# Side-chain substitutions in a helical minibinder against RimI

This site on RimI, the bacterial acetylase of ribosomal protein S18, posed a mixed chemical problem. Aliphatic and aromatic side chains lay among glutamates, arginines and asparagines, so a binder had to cover nonpolar surface while accommodating charges and hydrogen-bonding groups. The starting design was an 81-residue, three-helix minibinder.

Target sequence: MPNEILIRLAEMRDALAITEFNRAMALETEQKKLIPEVISKGVNKLLNNPDLGFYVVAERDNEVIGSLMVTAEWSDWRNGLFWWIQSVYIKPDERRKGIYTKLYHFIRESANNNPSICGFRLYVEKTNILARNTYEALGMMETNYRIYEELKSDTRFYMDAI

Starting binder sequence: DDVDEALERRIAELMSQLSPEQRERAEERLRRLAEVMRRMARAAARRDGGVSSAERRARRRRRYRQFLAMAIAIIKQVARQ

Predicted structure:
């Protein structure tokens, strides 16, 4: 069984790896250096609060090599919960090996056996063609909506990277 | 309850289709999943001051269903190995 990819619910022992993955992702994709205390506390809080969501990890040879976060959004129109897939990160040397697909299949199988879940959502940078192609191949469709955001003035989560 | 019983029956059916080696691996992973989820539930309960007993029961039921659903995903993963 060496080199097999294990997909599993994250545990407290994964907190440091997930924290580092999120710091790497923010730097790589948004040029933001996350404040270590803020992201560390955010990861630990979610790991201890099932009402907030959960992480799923991919593991090879006892090393966590990828992770994603799932959070729930109520849809009154569908009388059900959307699972939002967020904070997706796979170590660079493990990319393009189908690991995201394995993570997604685990989530989809879990949701298909839970009648409260009506579907999945995510957002992706419009220039990330590889990720968009992957999501479409898995059966997701781009919506007609745009995402707008206003951050409260006292919310601080990153430092300048440059 | 009827959904939970259906999921429990599906789990038993899927487990019966595994080889003895696969079944042992699946059982280990399910025990670990259960342990992880019990730990999360205990942490959540320490924060649940002021929550009604009806709401506590509803939360426990939702967590059990999530466990059953994830258990199915785990068993299918093991079957493909």
């Amino acid at each position: 069984m060496p080199n097999e990819i294990l997909i599993r619910l994250a545990e407290m022992r994964d907190a440091l790896a997930i924290t580092e993955f999120n710091r790497a992702m923010a730097l790589e994709t948004e040029q933001k250096k996350l404040i270590p205390e803020v992201i560390s506390k955010g990861v630990n809080k979610l790991l201890n609060n099932p009402d907030l969501g959960f992480y799923v990890v991919a593991e090879r040879d006892n090393e966590v090599i990828g992770s994603l976060m799932v959070t729930a959004e109520w849809s009154d129109w569908r009388n059900g919960l959307f699972w939002w897939i967020q904070s997706v990160y796979i170590k660079p040397d493990e990319r393009r090996k189908g690991i995201y697909t394995k993570l997604y299949h685990f989530i989809r199988e879990s949701a298909n056996n839970n009648p409260s879940i009506c579907g999945f959502r995510l957002y992706v940078e419009k220039t990330n063609i590889l990720a968009r192609n992957t999501y479409e191949a898995l059966g997701m469709m781009e919506t007609n909506y745009r995402i707008y955001e206003e951050l409260k003035s006292d919310t601080r989560f990153y430092m300048d990277a440059i | 309850d009827d959904v939970d019983e259906a999921l429990e029956r599906r789990i038993a059916e899927l487990m019966s289709q595994l080889s003895p080696e696969q079944r042992e691996r699946a059982e280990e992973r399910l025990r670990r999943l259960a342990e992880v989820m019990r730990r999360m539930a205990r942490a959540a309960a320490r924060r649940d001051g002021g929550v009604s007993s009806a709401e506590r029961r509803a939360r426990r039921r939702r967590r059990y269903r999530q466990f059953l659903a994830m258990a199915i995903a785990i068993i299918k993963q093991v079957a493909r190995q």

All structures were computed, and every verdict reflects a predicted interface score rather than a measured affinity. Each step modified the incumbent, the best design up to that point, and was compared with it. Target residues are identified as such, and all others belong to the binder.

## 1. Positions 10, 40, 73 and 77

Arg10→Ala + Met40→Phe + Ala73→Pro + Gln77→Leu scored far below the starting design and yielded no reliable model of the complex. Arg10 had made no lasting contact, but Met40 had rested on target Pro50, Ala73 had fitted against target Phe106 and Glu109, and Gln77 had hydrogen-bonded to the backbone of target Ile7. Proline could have disrupted helix 3, and leucine's side chain cannot form that hydrogen bond. The starting design remained the incumbent.

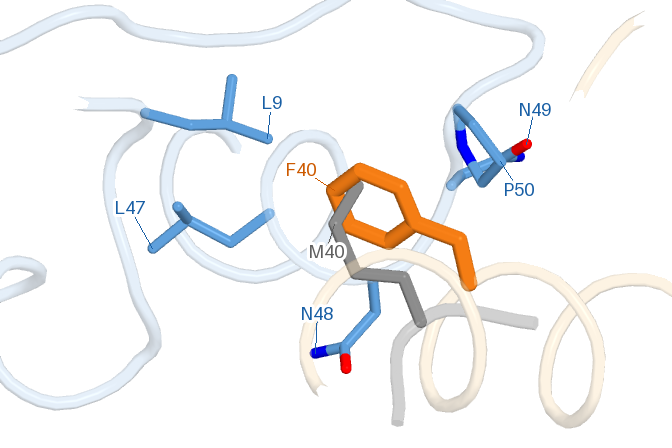
Met40→Phe near target Leu9 and Pro50, with the old side chain in gray, the new one in orange and target residues in blue. Only one of the repeated predictions is pictured each time, with dashes for its possible hydrogen bonds; the text goes by what most predictions agree on, which may be fewer bonds.

## 2. Positions 36, 47 and 59

Val36→Ile + Arg47→Leu + Arg59→His was inferior by the score and was discarded. In helix 2, Ile36 kept valine's contacts with target Leu9 and Glu11, while Leu47 lost arginine's hydrogen bond to the backbone of target Asn48 and its contact with target Asn49. Position 59 only grazed target Asp51 in either form. The clearest change was at position 47, although its effect was not isolated.

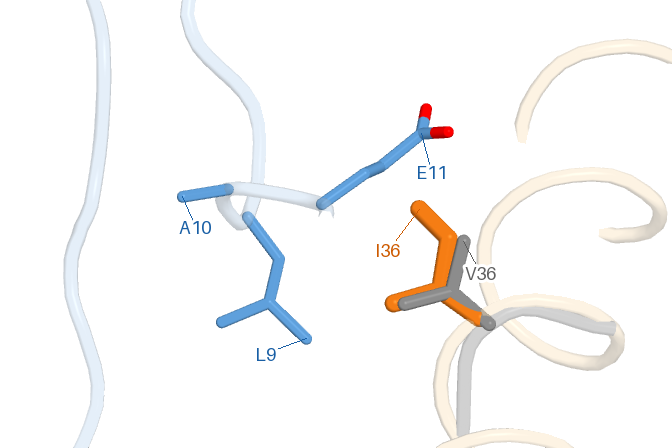
Val36→Ile beside target Leu9, Ala10 and Glu11.

## 3. Positions 25 and 47

Arg25→Lys + Arg47→Asn was predicted to strengthen binding and became the incumbent. Arg25 had lain against target Met1, whereas Lys25 formed a salt bridge with target Glu4, a plausible source of the gain. Asn47 gave up the same contacts as Leu47, so their loss alone was an insufficient explanation for step 2.

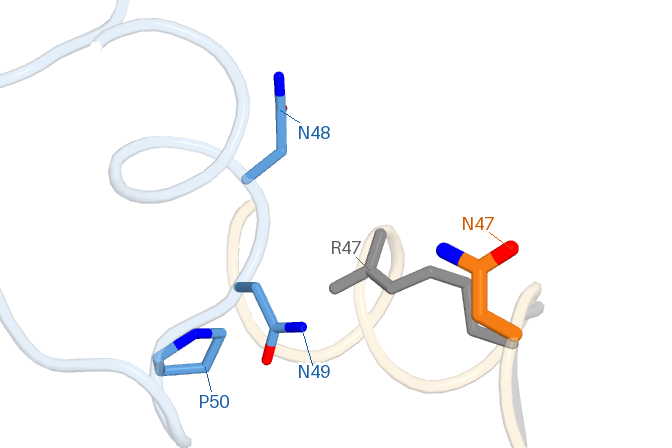
Arg47→Asn near target Asn48, Asn49 and Pro50.

## 4. Positions 17, 65 and 76

With Gln17→Glu + Arg65→Ile + Lys76→Val, predicted affinity was much lower, and the binder could not be placed with confidence. Gln17 had had no consistent target partner. In helix 3, Arg65 had contacted target Asn114, and Lys76 had formed a salt bridge with target Glu109. The variant removed two positive charges and introduced two β-branched residues, which suit helices less well, but no single cause could be assigned. The incumbent was retained.

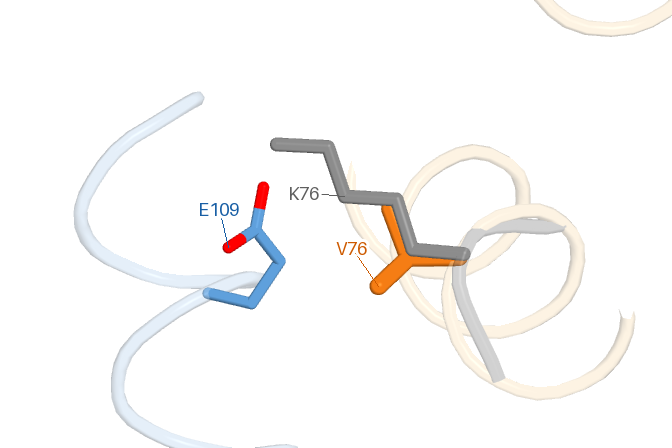
Lys76→Val beside target Glu109, with the variant overlaid on the earlier design's pose.

## 5. Positions 36 and 81

Predicted binding was weaker for Val36→Ser + Gln81→Ser, and neither substitution was kept. Val36 had sat against target Leu9 and Glu11, and the C-terminal Gln81 had hydrogen-bonded to target Glu4. The serines hardly reached these partners, suggesting that they were too short. Elsewhere, Arg63 lost a salt bridge with target Asp51, and Arg32 approached the similarly charged target Arg8.

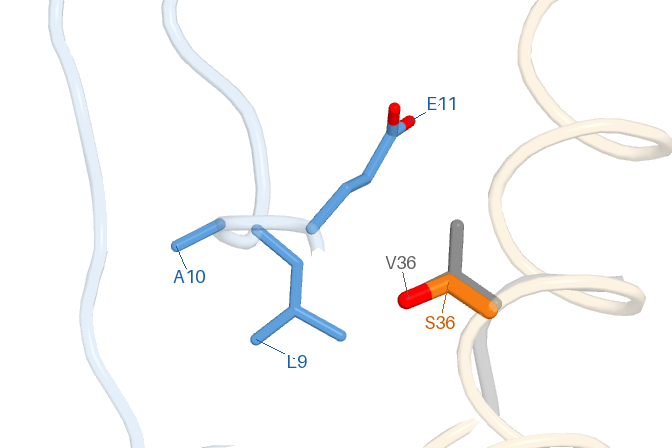
Val36→Ser with target Leu9, Ala10 and Glu11.

## 6. Positions 25, 77 and 81

Lys25→His + Gln77→Phe + Gln81→His scored far below the incumbent and was dropped. His25 lost the salt bridge with target Glu4, and His81 exchanged a hydrogen bond to that residue for glancing contacts. Phe77 still touched target Ile7 but could not hydrogen-bond to its backbone, and Ile74 lost contact with target Phe106. Rings thus appeared to be poor replacements, collectively, for the flexible polar side chains along this target strand and loop.

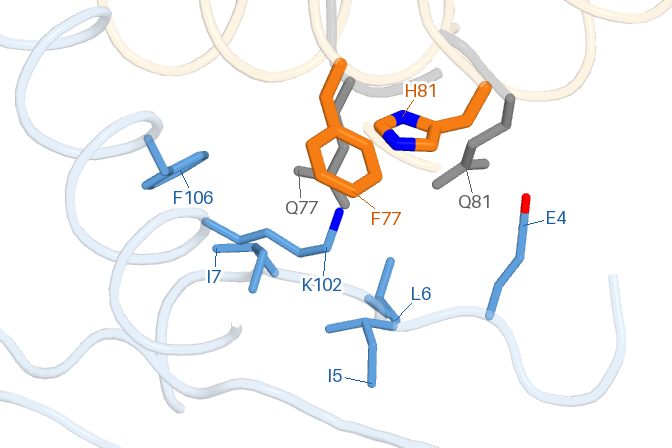
Gln77→Phe + Gln81→His near target Glu4, Ile7, Lys102 and Phe106.

## 7. Positions 44, 77 and 81

Ala44→Thr + Gln77→Val + Gln81→Glu was markedly inferior by the score, gave no dependable binding mode and was set aside. Threonine added bulk where Ala44 had met target Pro50. Valine removed the amide that had bonded to the backbone of target Ile7, and glutamate put a negative charge where Gln81 had engaged target Glu4. Crowding, a lost hydrogen bond and repulsion were all possible causes.

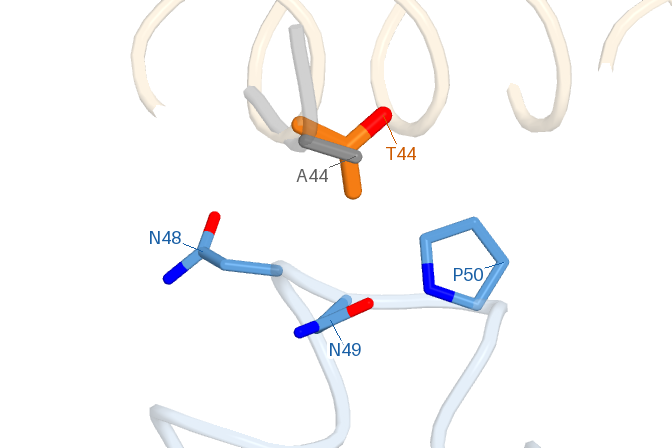
Ala44→Thr near target Asn48, Asn49 and Pro50.

## 8. Positions 29, 40 and 76

Arg29→Gln + Met40→Arg + Lys76→Val scored above the incumbent and replaced it. Arg40 kept methionine's contact with target Pro50 and added hydrogen bonds to the backbone of target Leu46, Leu47 and Gly53. Arginine probably suited this spot because its hydrocarbon stem can cover a proline while its tip reaches carbonyl oxygens.

Gln29 stayed against target Leu6 but lost a hydrogen bond to the backbone of target Ile7. Val76 touched target Glu109 without lysine's salt bridge, and Arg10 in helix 1 took over that pairing. Val76 was therefore tolerable here and unlikely to explain step 4 alone.

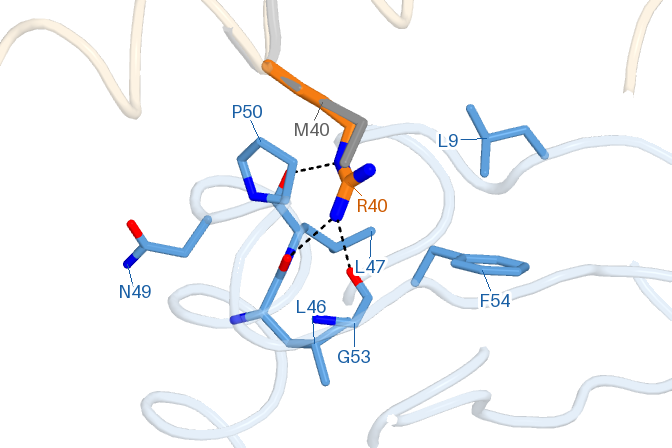
Met40→Arg among target Leu46, Leu47, Pro50 and Gly53.

## 9. Positions 25, 47 and 81

Lys25→His + Asn47→Leu + Gln81→Met left predicted binding essentially unchanged, and the incumbent stood. His25 again lost the salt bridge with target Glu4, and position 47 remained marginal. Met81 touched target Leu6 as well as Glu4, while Arg32 gained a salt bridge with target Glu59 and met target Arg8. Gains may have offset losses, or the Lys25 bridge may have mattered little in this background.

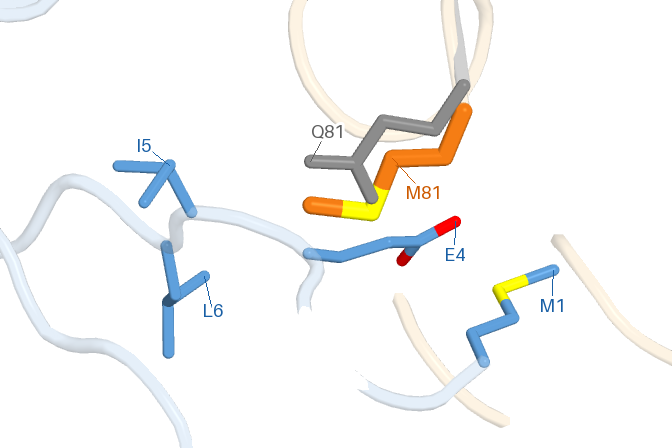
Gln81→Met near target Met1, Glu4 and Leu6.

## 10. Positions 43, 47, 65 and 76

Ala43→Val + Asn47→Phe + Arg65→Leu + Val76→Ile was predicted to weaken binding greatly and was not adopted. Val43 still met target Asn48, and Ile76 still met target Glu109. Phe47 and Leu65 lost only faint contacts, and Arg32 drew near target Arg8. These small changes did not explain so large a decline.

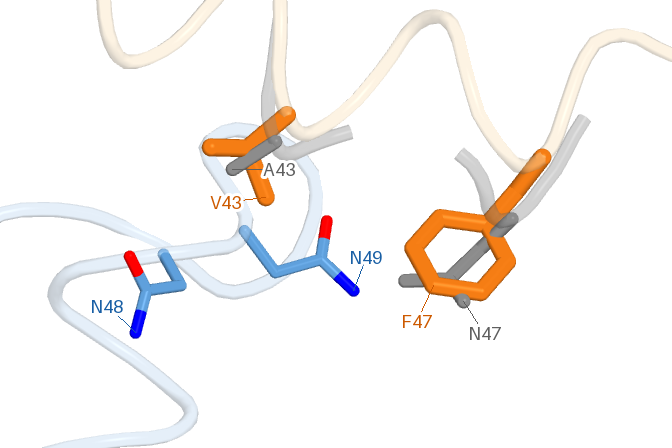
Ala43→Val + Asn47→Phe beside target Asn48 and Asn49.

## 11. Positions 63 and 65

For Arg63→Asn + Arg65→Phe, predicted affinity was lower, so the incumbent was kept. Arg63 had brushed target Pro50 and Asp51, and Arg65 had brushed target Asn114 and Pro115. Neither replacement held a contact, and Ala44 lost its contact with target Pro50. The arginines may have contributed through reach or charge despite their peripheral location.

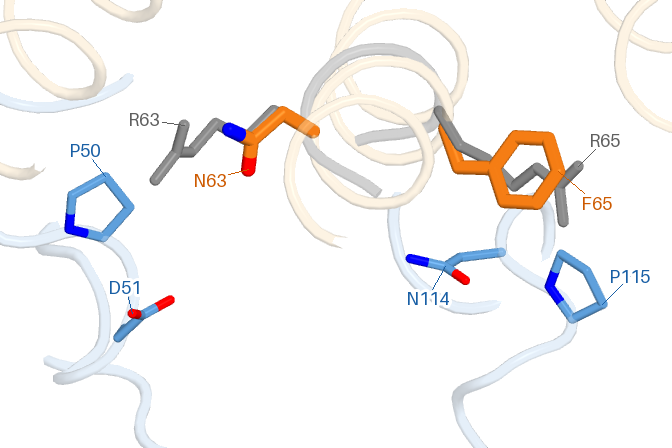
Arg63→Asn + Arg65→Phe with target Pro50, Asp51, Asn114 and Pro115.

## 12. Positions 16, 43, 70 and 74

Ser16→Glu + Ala43→Leu + Met70→Phe + Ile74→Thr was superior by the score and became the incumbent. Met70 had contacted target Leu9 and Phe54, and Phe70 extended this to target Phe106 and Ser110, consistent with a ring filling the aromatic-lined patch more fully. Leu43 reached target Pro50 in addition to Asn48. Thr74 only skimmed target Phe106, against which isoleucine had packed, and position 16 stayed out of contact.

Arg32 gained a salt bridge with target Glu59, while Arg40 lost its hydrogen bonds to target Leu46 and Leu47. The added packing at positions 43 and 70 plausibly outweighed the losses.

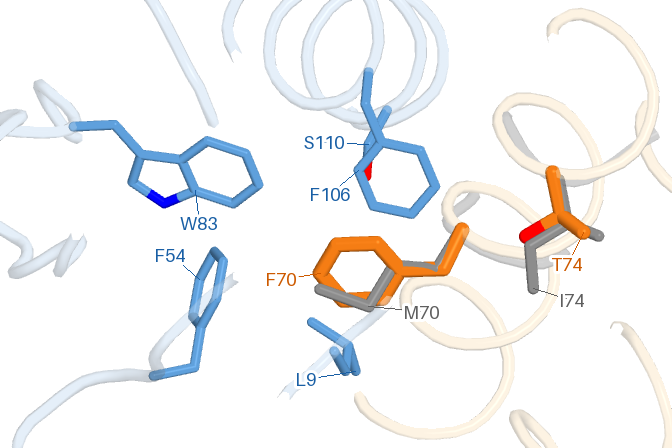
Met70→Phe + Ile74→Thr near target Leu9, Phe54, Phe106 and Ser110.

## 13. Positions 43, 69 and 70

Predicted binding was far weaker with Leu43→Ala + Ala69→Met + Phe70→Met, which was discarded. The two reversions surrendered their contacts with target Pro50, Phe106 and Ser110. Ala69 had fitted against target Ser110 and Asn113, whereas Met69 left Asn113 and reached target Trp83 and Asn114. Arg10 lost its bonds to target Glu109 and Asn113. The result was consistent with a benefit from Leu43 and Phe70, although the bulkier Met69 could also have been responsible.

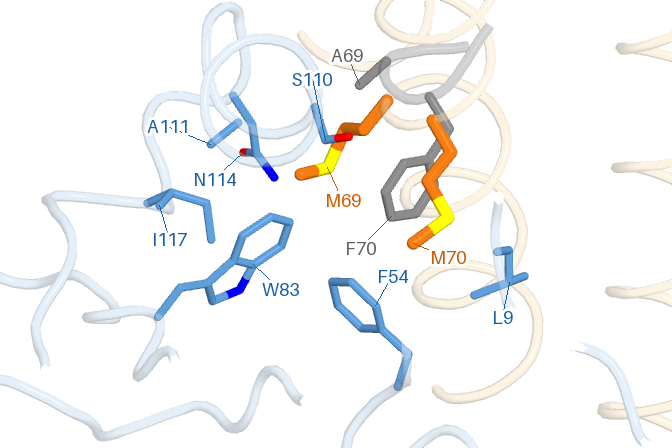
Ala69→Met + Phe70→Met among target Leu9, Phe54, Trp83, Ser110 and Asn114.

## 14. Positions 39, 40 and 72

Arg39→Leu + Arg40→Ala + Ile72→Lys scored far below the incumbent, with no trustworthy model of the complex, and was dropped. Arg39 had lain against target Met12 and hydrogen-bonded to target Asn48 and the Leu47 backbone. Arg40 had covered target Pro50 and bonded to the backbone of target Gly53. Neither replacement side chain could donate a hydrogen bond, which may have loosened helix 2. Lysine also put a charge where Ile72 had packed against target Glu109 and Asn113.

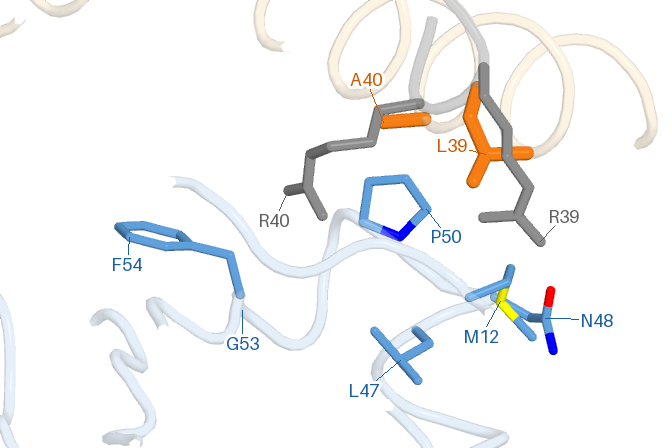
Arg39→Leu + Arg40→Ala near target Met12, Leu47, Asn48, Pro50 and Gly53, overlaid on the earlier design's pose.

## 15. Positions 47, 70 and 77

Asn47→Gln + Phe70→Arg + Gln77→Met gave much lower predicted affinity and no credible bound arrangement, leaving the incumbent in place. Asn47 had only grazed target Asp51. The likelier causes were a charge introduced into the hydrophobic patch of target Leu9, Phe54 and Phe106, and removal of the amide that had bonded to target Ile7.

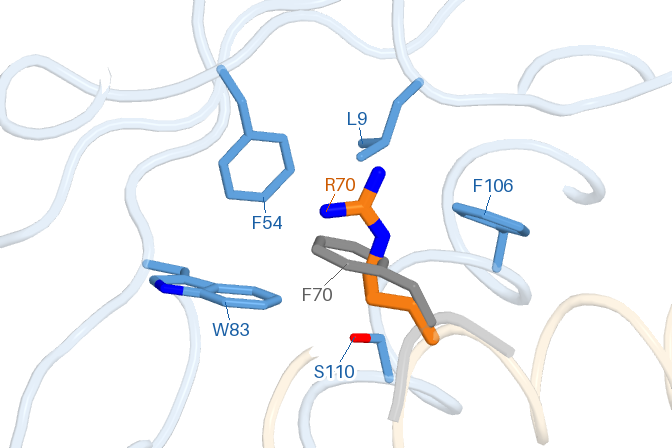
Phe70→Arg near target Leu9, Phe54 and Phe106, overlaid on the earlier design's pose.

## The resulting design and the preferences of the site

The best design came from step 12 and carried the substitutions of steps 3, 8 and 12. It scored far above the starting design, and its interface was predicted with confidence.

Final binder sequence: DDVDEALERRIAELMEQLSPEQREKAEEQLRRLAEVMRRRARLAARNDGGVSSAERRARRRRRYRQFLAFAIATIVQVARQ

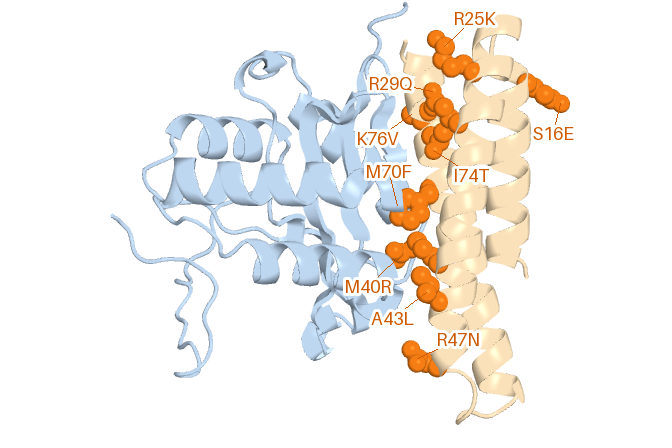
The final complex, with the target in pale blue, the binder in pale orange and side chains differing from the start as orange spheres.

Because substitutions came in groups, preferences at single positions remained inferences. The predictions favored a nonpolar core, with Phe70 against target Leu9, Phe54 and Phe106, Leu33 and Val36 around target Leu9, and Leu43 against target Pro50. Small alanines at 69 and 73, together with Ile72, fitted the target helix bearing Glu109, Ser110 and Asn113.

Around this core, the predictions favored long polar side chains. Arg39 and Arg40 hydrogen-bonded to the target backbone flanking Pro50, and Gln77 to that of target Ile7; every variant lacking Gln77 scored far lower. Arg10 paired with target Glu109, Arg32 with target Glu11 and Glu59, and the apparently less essential Lys25 with target Glu4.

The predictions disfavored combinations that placed charge at 70, proline at 73, bulk at 69, serine at 36 or a hydrophobic residue at 65 or 77, or that removed the arginines at 39 and 40.